Designing a nanobody against acyl carrier protein

The target is a bacterial acyl carrier protein, a member of the family of small proteins that carry growing acyl chains between enzymes.

Target sequence: METEEILRELDTIFRDILKNENIALTPATTAKDVEGWDSLTNMRLITAIEKHYNIRFGLREILKFKHVGDLCASIQAKKK

Starting nanobody (VHH) sequence: QVQLVESGGGLVQPGGSLRLSCAASGRLSEDYILNWVRQPPGKGLEWVSGISVDNDFVVYADSVEGRFTIIRDNDKKMVYLQMTSLKTEDTAVYYCAKDDVDDSPDDEPFDSEGQGTQVTVSS

In silico complex, binder last:
Amino acid sequence: METEEILRELDTIFRDILKNENIALTPATTAKDVEGWDSLTNMRLITAIEKHYNIRFGLREILKFKHVGDLCASIQAKKK
Amino acid sequence: QVQLVESGGGLVQPGGSLRLSCAASGRLSEDYILNWVRQPPGKGLEWVSGISVDNDFVVYADSVEGRFTIIRDNDKKMVYLQMTSLKTEDTAVYYCAKDDVDDSPDDEPFDSEGQGTQVTVSS
């Protein structure tokens, strides 16, 4: 999958979990850039993403995501 | 580099509480993920919890979720592990370990670790 496809799918997941239809993610987006993205909602987002792609993130790996681009790269790697 | 010193271990009864401390020298909050790992008797290292660099995101191993709380205090250059509802299975040497945000995947060794602090949960 291309990064842009993943970003658009993540937009949908983020908008639903964070209750904000205006979210438009870029690879450079951080948690500070997105209202409502905190430690609790981060784990809800991770769970929703794991279900959507049928993948599992490592627990240390979750802590290393700094930008949405890192998340996209991990999704790509886990989907092959 | 950051030097890490753990303390606060001890002997407690099942159901008890204990607070571990990790003192860091150098620059802590911006460059490093801090983790607690443990080594039970006769077993390998087991990751317990970690706290992210900028936004204090926390993640716990399933075995400790709901019982342990990781806390970072940047002003004091300290990370704590507040443990409650302790079980005999929690008996281990606990280490504070740093992880660089630019590091390789999860199976890489930690950049540095302290000497560890013993936690023993026994009647």
């Amino acid at each position: 999958m291309e990064t842009e496809e993943i970003l658009r799918e993540l937009d949908t997941i983020f908008r639903d979990i964070l209750k904000n239809e205006n979210i438009a993610l870029t690879p450079a987006t951080t948690a500070k850039d997105v209202e409502g993205w905190d430690s609790l909602t981060n784990m809800r987002l991770i769970t929703a993403i794991e279900k959507h792609y049928n993948i599992r993130f490592g627990l240390r790996e979750i802590l290393k995501f700094k930008h949405v681009g890192d998340l996209c790269a991990s999704i790509q790697a886990k989907k092959k | 580099q950051v030097q890490l010193v753990e303390s606060g271990g001890g002997l407690v009864q099942p159901g008890g509480s204990l607070r571990l401390s990790c003192a860091a020298s150098g620059r802590l909050s911006e460059d490093y993920i801090l983790n607690w790992v443990r080594q039970p008797p006769g077993k390998g290292l087991e990751w317990v919890s970690g706290i992210s660099v900028d936004n204090d995101f926390v993640v716990y191993a399933d075995s400790v979720e709901g019982r342990f709380t990781i806390i970072r205090d940047n002003d004091k250059k300290m990370v704590y592990l507040q443990m409650t509802s302790l079980k005999t299975e929690d008996t281990a040497v606990y280490y504070c370990a740093k992880d660089d945000v630019d590091d390789s995947p999860d199976d890489e060794p930690f950049d540095s670790e302290g000497q560890g602090t013993q936690v023993t949960v026994s009647s």

The site is largely helical. It combines the target's hydrophobic Leu59, Ile62 and Leu63, its positively charged Arg60, Lys64 and Lys66, and a patch around its Ala31, Trp37, Asp38, Ser39 and Asn42. At the start, binder Ile33, Trp47 and Val59 cover the leucines, Phe57 lies on that patch, and the acidic CDR3 loop meets target Arg60 and Lys64.

All structures and outcomes are computed, not measured, and each effect comes from comparing predicted interfaces. Every mutant is built on and judged against the reference, the best design so far. Numbering is sequential along each chain rather than by an antibody scheme, and residues below belong to the binder unless marked as the target's.

1. What happens with Val59→Arg, just after CDR2, and Phe110→Tyr in CDR3? Result: The mutant ranks lower, so the starting design remains the reference. Val59 rests against target Leu59 and Leu63, and Phe110 against target Arg60. The mutant cannot be placed reliably, so its contacts are unknown, but a charged arginine plausibly suits two leucines poorly.

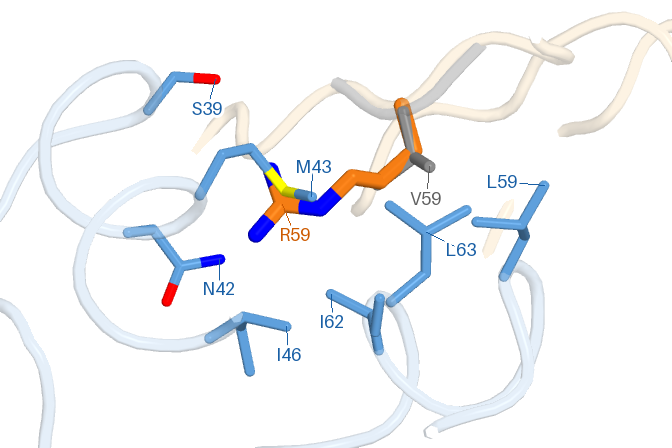
Val59→Arg overlaid on the reference pose near target Leu59, Ile62 and Leu63, with the old side chain gray, the new one orange and target residues blue. The close-ups each come from a single predicted structure, whose polar contacts are dashed; the discussion ignores those that don't recur across predictions.

2. How do Gly50→Thr, at the edge of CDR2, and Asp100→Ser in CDR3 fare? Result: They are predicted to weaken binding greatly. Gly50 only grazes target Leu63, as Asp100 does target Lys64, and the mutant has no dependable pose. Such faint contacts explain little, though threonine may need room that glycine does not.

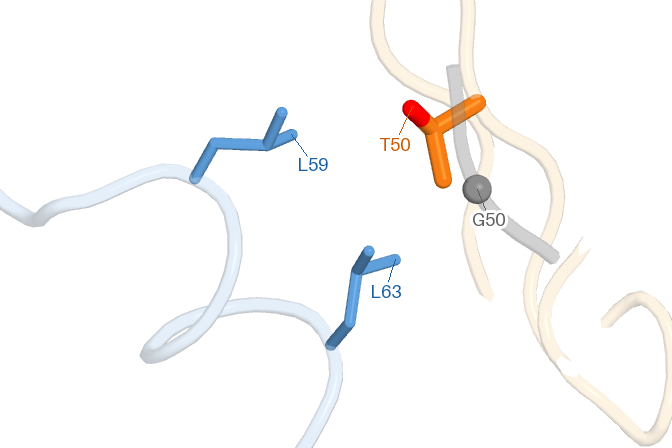
Gly50→Thr beside target Leu59 and Leu63.

3. What follows from Ile33→Trp in CDR1 together with Val59→Leu? Result: This mutant ranks far lower. Ile33 lies against target Leu63 and Lys64, and Val59 against target Leu59 and Leu63. Both replacements are hydrophobic but larger, so crowding is a possible cause, although the new complex is too uncertain to show it.

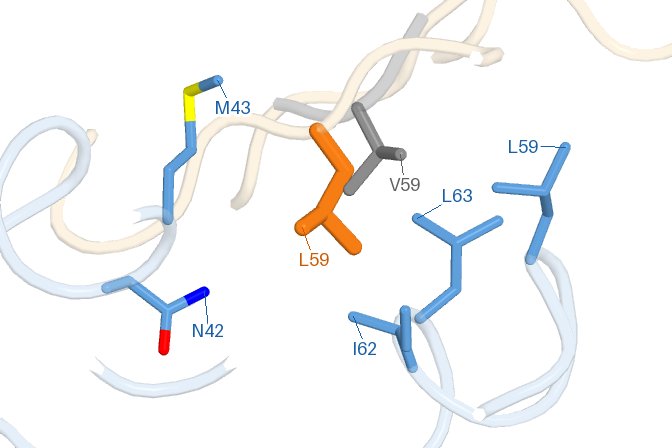
Val59→Leu among target Leu59, Ile62 and Leu63.

4. What do Ser52→Asn and Val58→Lys, both in the CDR2 region, do? Result: They are predicted to strengthen binding greatly, and the mutant becomes the reference. Where Ser52 hardly reaches target Leu63, Asn52 hydrogen-bonds to its backbone. Lys58 keeps the backbone hydrogen bond that valine makes to target Ser39, while Asp106 stops resting on target Gly58. The longer reach of the asparagine amide is a likely contributor, though the two mutations are not tested apart.

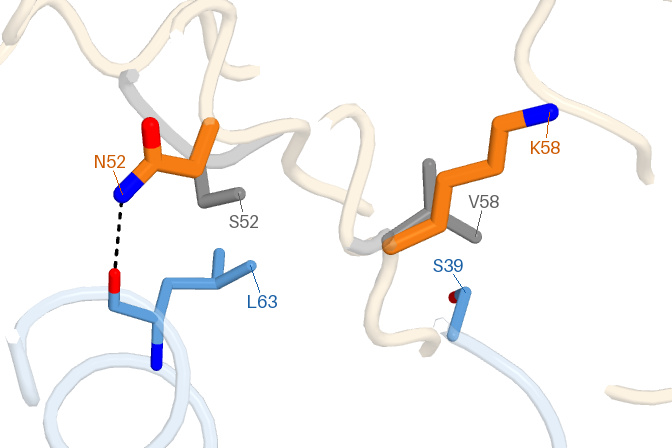
Val58→Lys and Ser52→Asn with target Ser39 and Leu63.

5. How does the design respond to Tyr32→Asp in CDR1 and Asp103→Ser in CDR3? Result: It ranks higher, and both mutations are carried forward. Position 32 has no lasting target contact before or after. Asp103 has none either, but Ser103 hydrogen-bonds to target Lys64 through both backbone and side chain. Elsewhere, Asp31 gains a salt bridge to target Lys66, and Asp100 and Pro105 gain backbone hydrogen bonds to target Lys64 and Arg60, respectively. That arginine loses its packing with Asp106 and its backbone bond with Glu108, which suggests that the loop resettles.

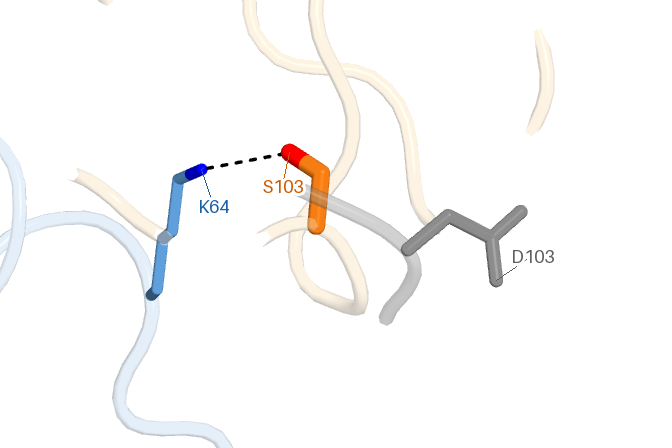
Asp103→Ser next to target Lys64.

6. What is the effect of Asp31→Ser in CDR1 with Phe57→Gln in CDR2? Result: The pair is predicted to be strongly deleterious. Ser31 gives up the salt bridge to target Lys66. The Phe57 ring spans target Ala31, Trp37, Asp38, Ser39 and Asn42, whereas glutamine touches and hydrogen-bonds to only the last. That bond apparently cannot make up for losing both a broad aromatic contact and a charge pair.

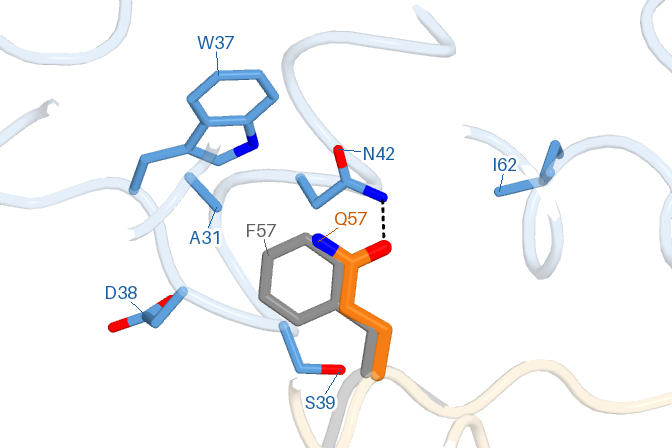
Phe57→Gln with target Ala31, Trp37, Asp38, Ser39 and Asn42.

7. Where does a mutant with Asp107→Gly and Pro109→Glu, both in CDR3, rank? Result: It ranks higher and is the new reference. Asp107 only brushes target Arg60, while Gly107 forms a backbone hydrogen bond to it. Glu109 drops proline's contact with that arginine, and Ser104 loses its backbone bond to target Lys64. Glycine's flexibility may let the main chain approach the arginine, but either mutation could account for the gain.

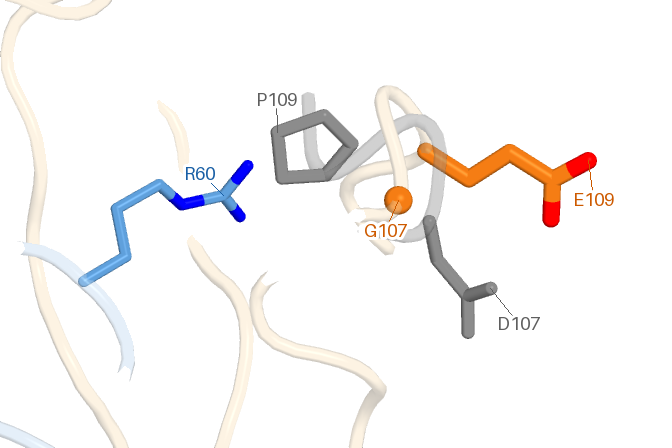
Asp107→Gly and Pro109→Glu around target Arg60.

8. What comes of Phe57→Arg combined with Ser104→Glu in CDR3? Result: Predicted binding is much weaker. Arg57 retains target Trp37 and Asn42 but leaves the rest of phenylalanine's patch. Glu104 makes a backbone hydrogen bond to target Lys64, which serine only skims. However, Asp100 loses its own bond to that lysine, and Pro105 comes away from target Arg60 and Lys64. Reduced packing in both loops probably outweighs the new bond.

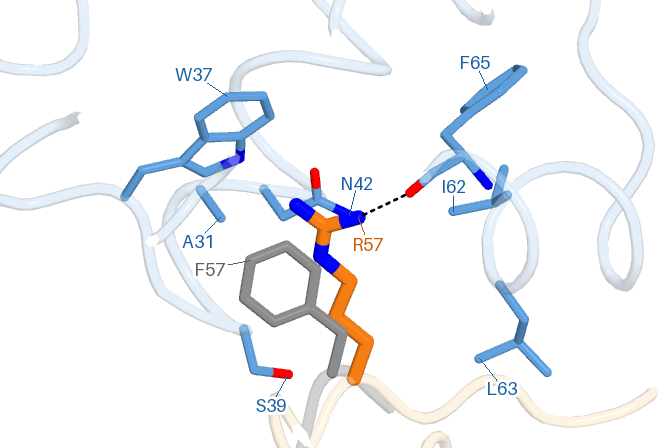
Phe57→Arg near target Ala31, Trp37, Ser39 and Asn42.

9. How do Ile33→Tyr and the CDR2 mutation Asp56→Thr affect the design? Result: It ranks far below the reference. Asp56 scarcely meets target Ser39, while Ile33 sits against target Leu63 and Lys64. No reliable pose emerges, but as with tryptophan, a ring may fit poorly in isoleucine's place.

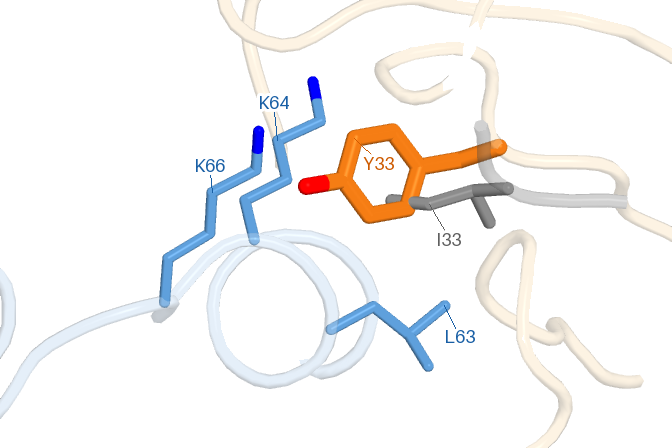
Ile33→Tyr with target Leu63, Lys64 and Lys66.

10. What if CDR3 takes Gly107→Lys and Phe110→Lys? Result: The change is predicted to weaken binding. Neither lysine holds a steady contact, so target Arg60 loses both the Gly107 backbone bond and the Phe110 ring. Target Lys64 also loses its bond with Asp100 and its packing with Pro105. Repulsion from this positive surface is a reasonable explanation.

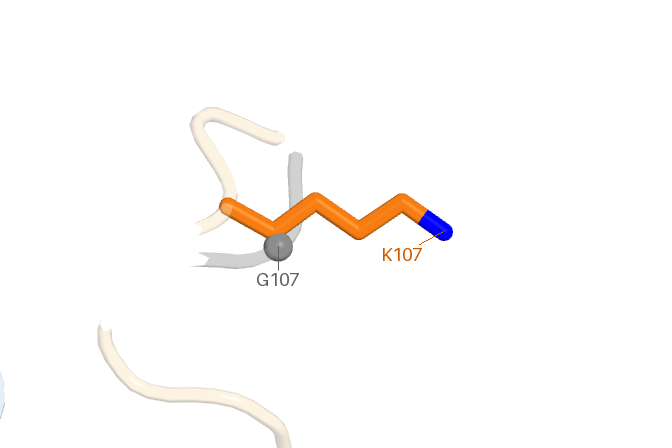
Gly107→Lys, with no target residue near enough to draw.

11. How does Asp54→Ser in CDR2 fare alongside Phe110→Leu? Result: The mutant ranks lower. Asp54, initially paired with target Lys66, has no stable contact in this reference, and Ser54 just grazes target Lys32. Leu110 still lies on target Arg60, and Asp102 replaces Asp31 in the salt bridge to target Lys66. The contacts do not clearly explain the drop, though an aromatic face may suit arginine better than leucine does.

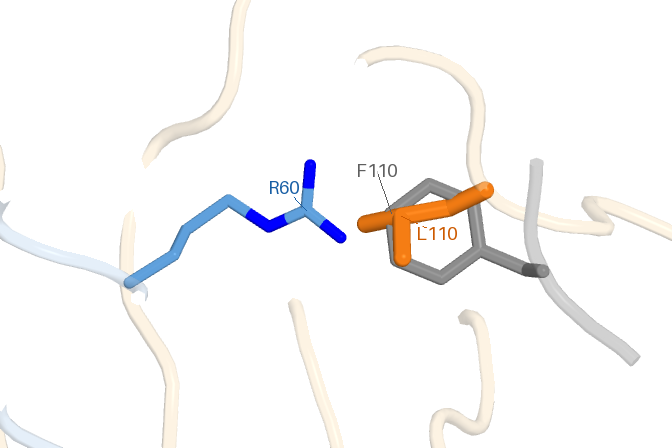
Phe110→Leu beside target Arg60.

12. What is predicted for Ile33→Gly with Asp54→Trp? Result: Binding is expected to weaken sharply. Glycine removes the side chain that meets target Leu63 and Lys64, while tryptophan adds bulk at a position with no steady partner. Lost hydrophobic packing is a plausible cause, but the mutant's placement is uncertain.

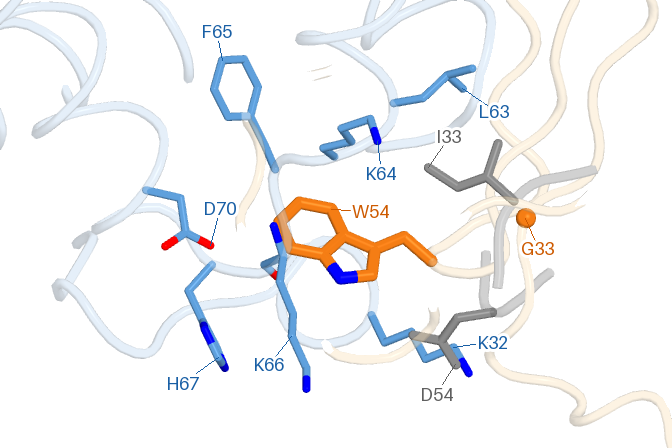
Ile33→Gly and Asp54→Trp overlaid on the reference pose, near target Lys32, Leu63, Lys64 and Lys66.

13. Where do Ile33→Glu and Asp54→Tyr leave the design? Result: It ranks far lower. The modelled complex is too doubtful to assign new contacts. Glutamate could in principle pair with target Lys64, but it would also put a charge against target Leu63, where isoleucine offers a nonpolar surface.

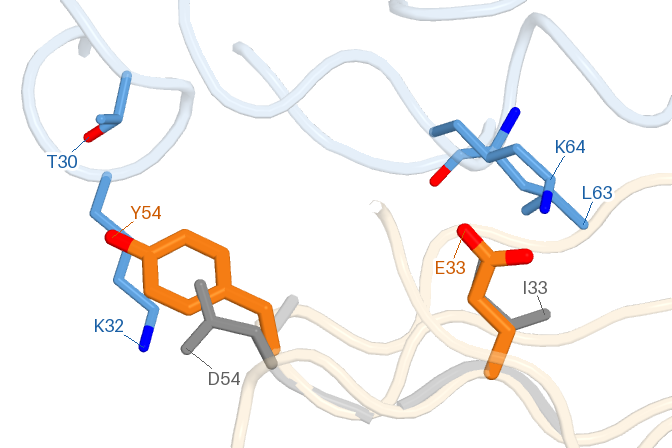
Ile33→Glu and Asp54→Tyr overlaid on the reference pose, near target Thr30, Lys32, Leu63 and Lys64.

14. What do Asn52→Phe and Gly107→Tyr do together? Result: They are predicted to be highly deleterious. Asn52 hydrogen-bonds to the backbone of target Leu63, and the Gly107 backbone to target Arg60, whereas each new ring makes only glancing contact with the same partner. These positions seem to favor close polar contacts over bulk.

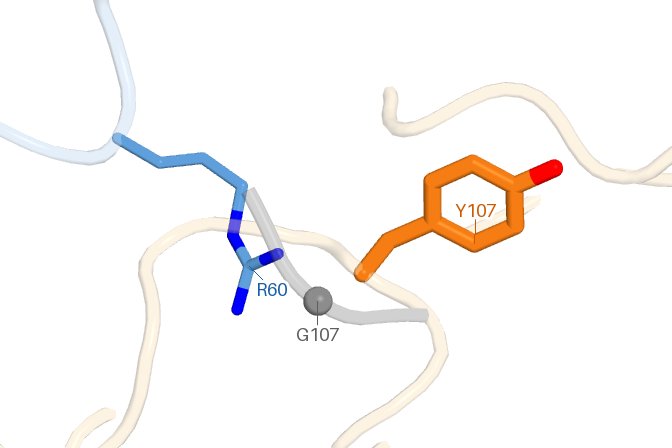
Gly107→Tyr near target Arg60, with the reference overlaid on the mutant's pose.

15. How do the CDR3 mutations Val101→Tyr and Ser104→Val fare? Result: The pair ranks lower. Val101 packs against target Lys64, which tyrosine hardly touches, and position 104 stays marginal as valine. Asp100 loses its backbone bond to that lysine and Pro105 its contact with target Arg60, suggesting a loop that sits less closely.

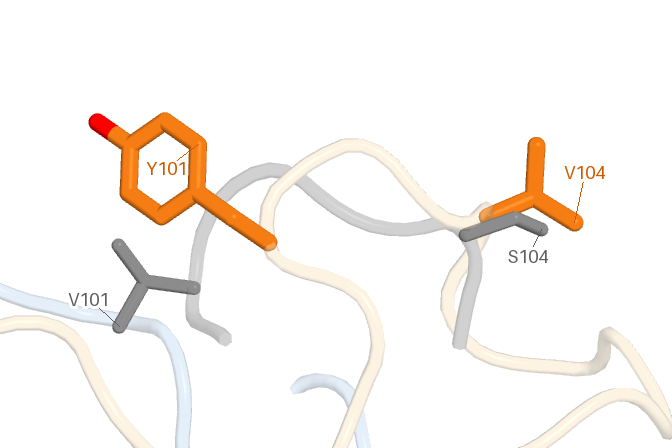
Val101→Tyr and Ser104→Val, with the reference overlaid on the mutant's pose and no target residue within drawing range.

16. What happens with Asp54→Gly and Ser103→Asp? Result: They are predicted to weaken binding. Position 54 has no steady contact either way, while Asp103 forfeits serine's hydrogen bonds to target Lys64 and forms no salt bridge in exchange. Together with mutant 5, this suggests that a small hydroxyl suits this spot better than a negative charge.

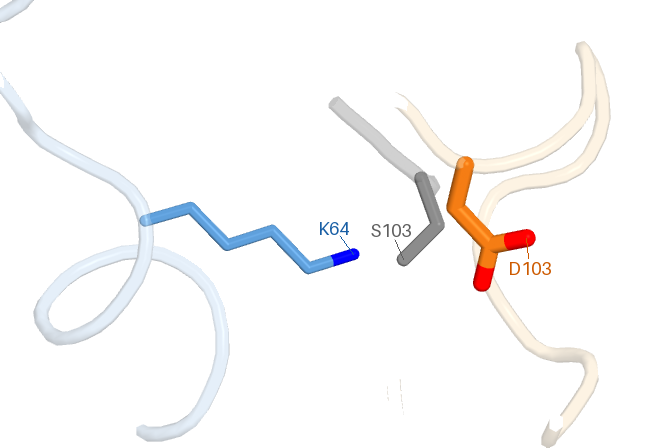
Ser103→Asp next to target Lys64.

17. What is the outcome of Ile33→Asp with Asp54→Trp? Result: The mutant ranks far lower. Asp33 still touches target Leu63 and trades packing on target Lys64 for a salt bridge, and Trp54 gains contact with target Thr30 and Lys66. Yet Asp100 and Ser103 lose their hydrogen bonds to target Lys64. The new charge may draw that lysine away from CDR3, or be costly to bury beside a leucine.

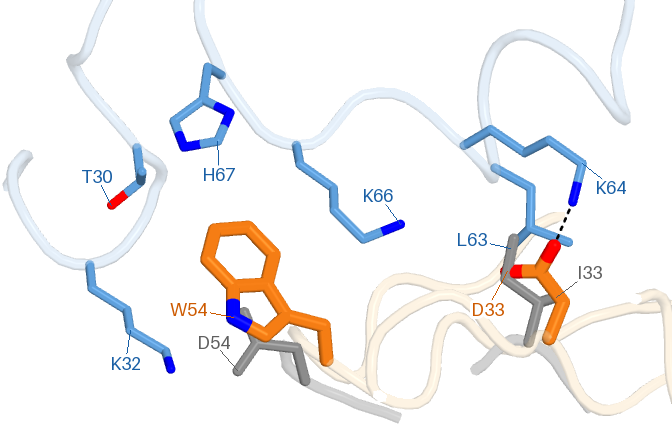
Ile33→Asp and Asp54→Trp with target Thr30, Leu63, Lys64 and Lys66.

18. How does the design respond to Asp99→Tyr and Pro105→Ala in CDR3? Result: A large loss of binding is predicted. Asp99 forms salt bridges with target Arg60 and Lys64, whereas tyrosine only leans on the lysine. Pro105 covers target Arg60, Glu61 and Lys64, but alanine scarcely reaches the last. Asp100, Ser103 and Gly107 also lose hydrogen bonding, so charge pairing and loop shape probably both suffer.

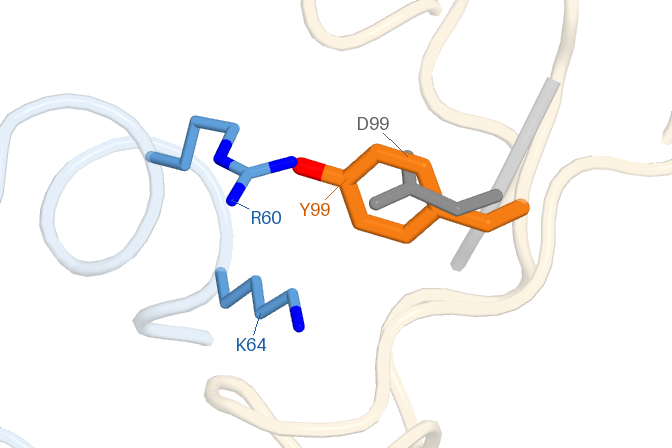
Asp99→Tyr with target Arg60 and Lys64.

19. What follows from Val101→Leu and Phe110→Leu? Result: The pair is predicted to be deleterious. Leu101 keeps contact with target Lys64 and adds target Lys66, and Leu110 stays on target Arg60. However, Asp100 loses its backbone bond to target Lys64, and Pro105 no longer rests on target Arg60 or Lys64. Even conservative swaps appear able to unsettle the rest of the loop.

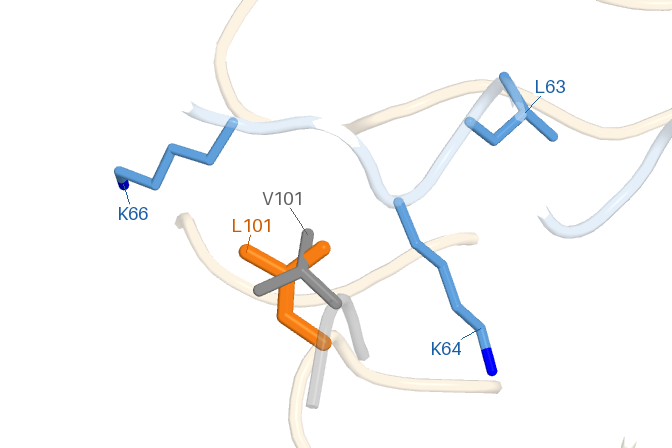
Val101→Leu near target Leu63, Lys64 and Lys66.

The best design overall is mutant 7, which carries Tyr32→Asp, Ser52→Asn, Val58→Lys, Asp103→Ser, Asp107→Gly and Pro109→Glu. It ranks far higher than the start, and its interface is predicted with confidence.

Final sequence: QVQLVESGGGLVQPGGSLRLSCAASGRLSEDDILNWVRQPPGKGLEWVSGINVDNDFKVYADSVEGRFTIIRDNDKKMVYLQMTSLKTEDTAVYYCAKDDVDSSPDGEEFDSEGQGTQVTVSS

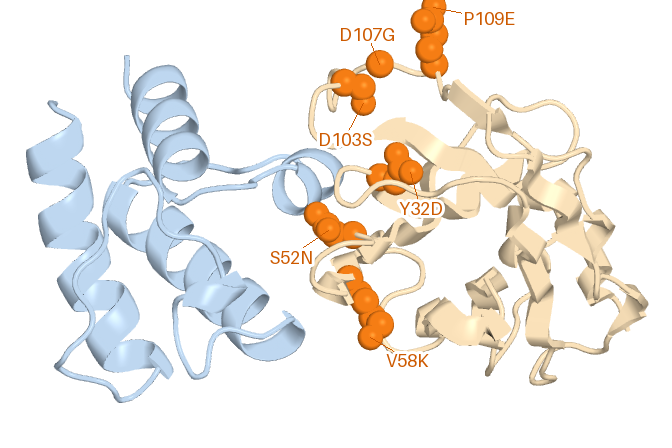
The final complex, with the target pale blue, the binder pale orange and side chains that differ from the start as orange spheres.

The predictions favor a binder that covers target Leu59, Ile62 and Leu63 with compact hydrophobic side chains at Ile33 and Val59, supported by Trp47. They favor an aromatic Phe57 across the patch around target Trp37, and an Asn52 amide that reaches the backbone of target Leu63. Around target Arg60 and Lys64, they favor an acidic Asp99, hydrogen bonds from a small Ser103 and the backbones of Asp100 and Gly107, and packing from Val101, Pro105 and an aromatic Phe110. An acidic Asp31 pairs with target Lys66.

Because the mutations come in pairs, preferences at single positions remain inferences. With that caution, the predictions argue against rings, acids or glycine at binder position 33, larger side chains at 59, polar replacements at 57, bulk at 52 and 107, and lysine or leucine at 110. They also disfavor new contacts that come at the expense of the CDR3 hydrogen bonds to target Lys64.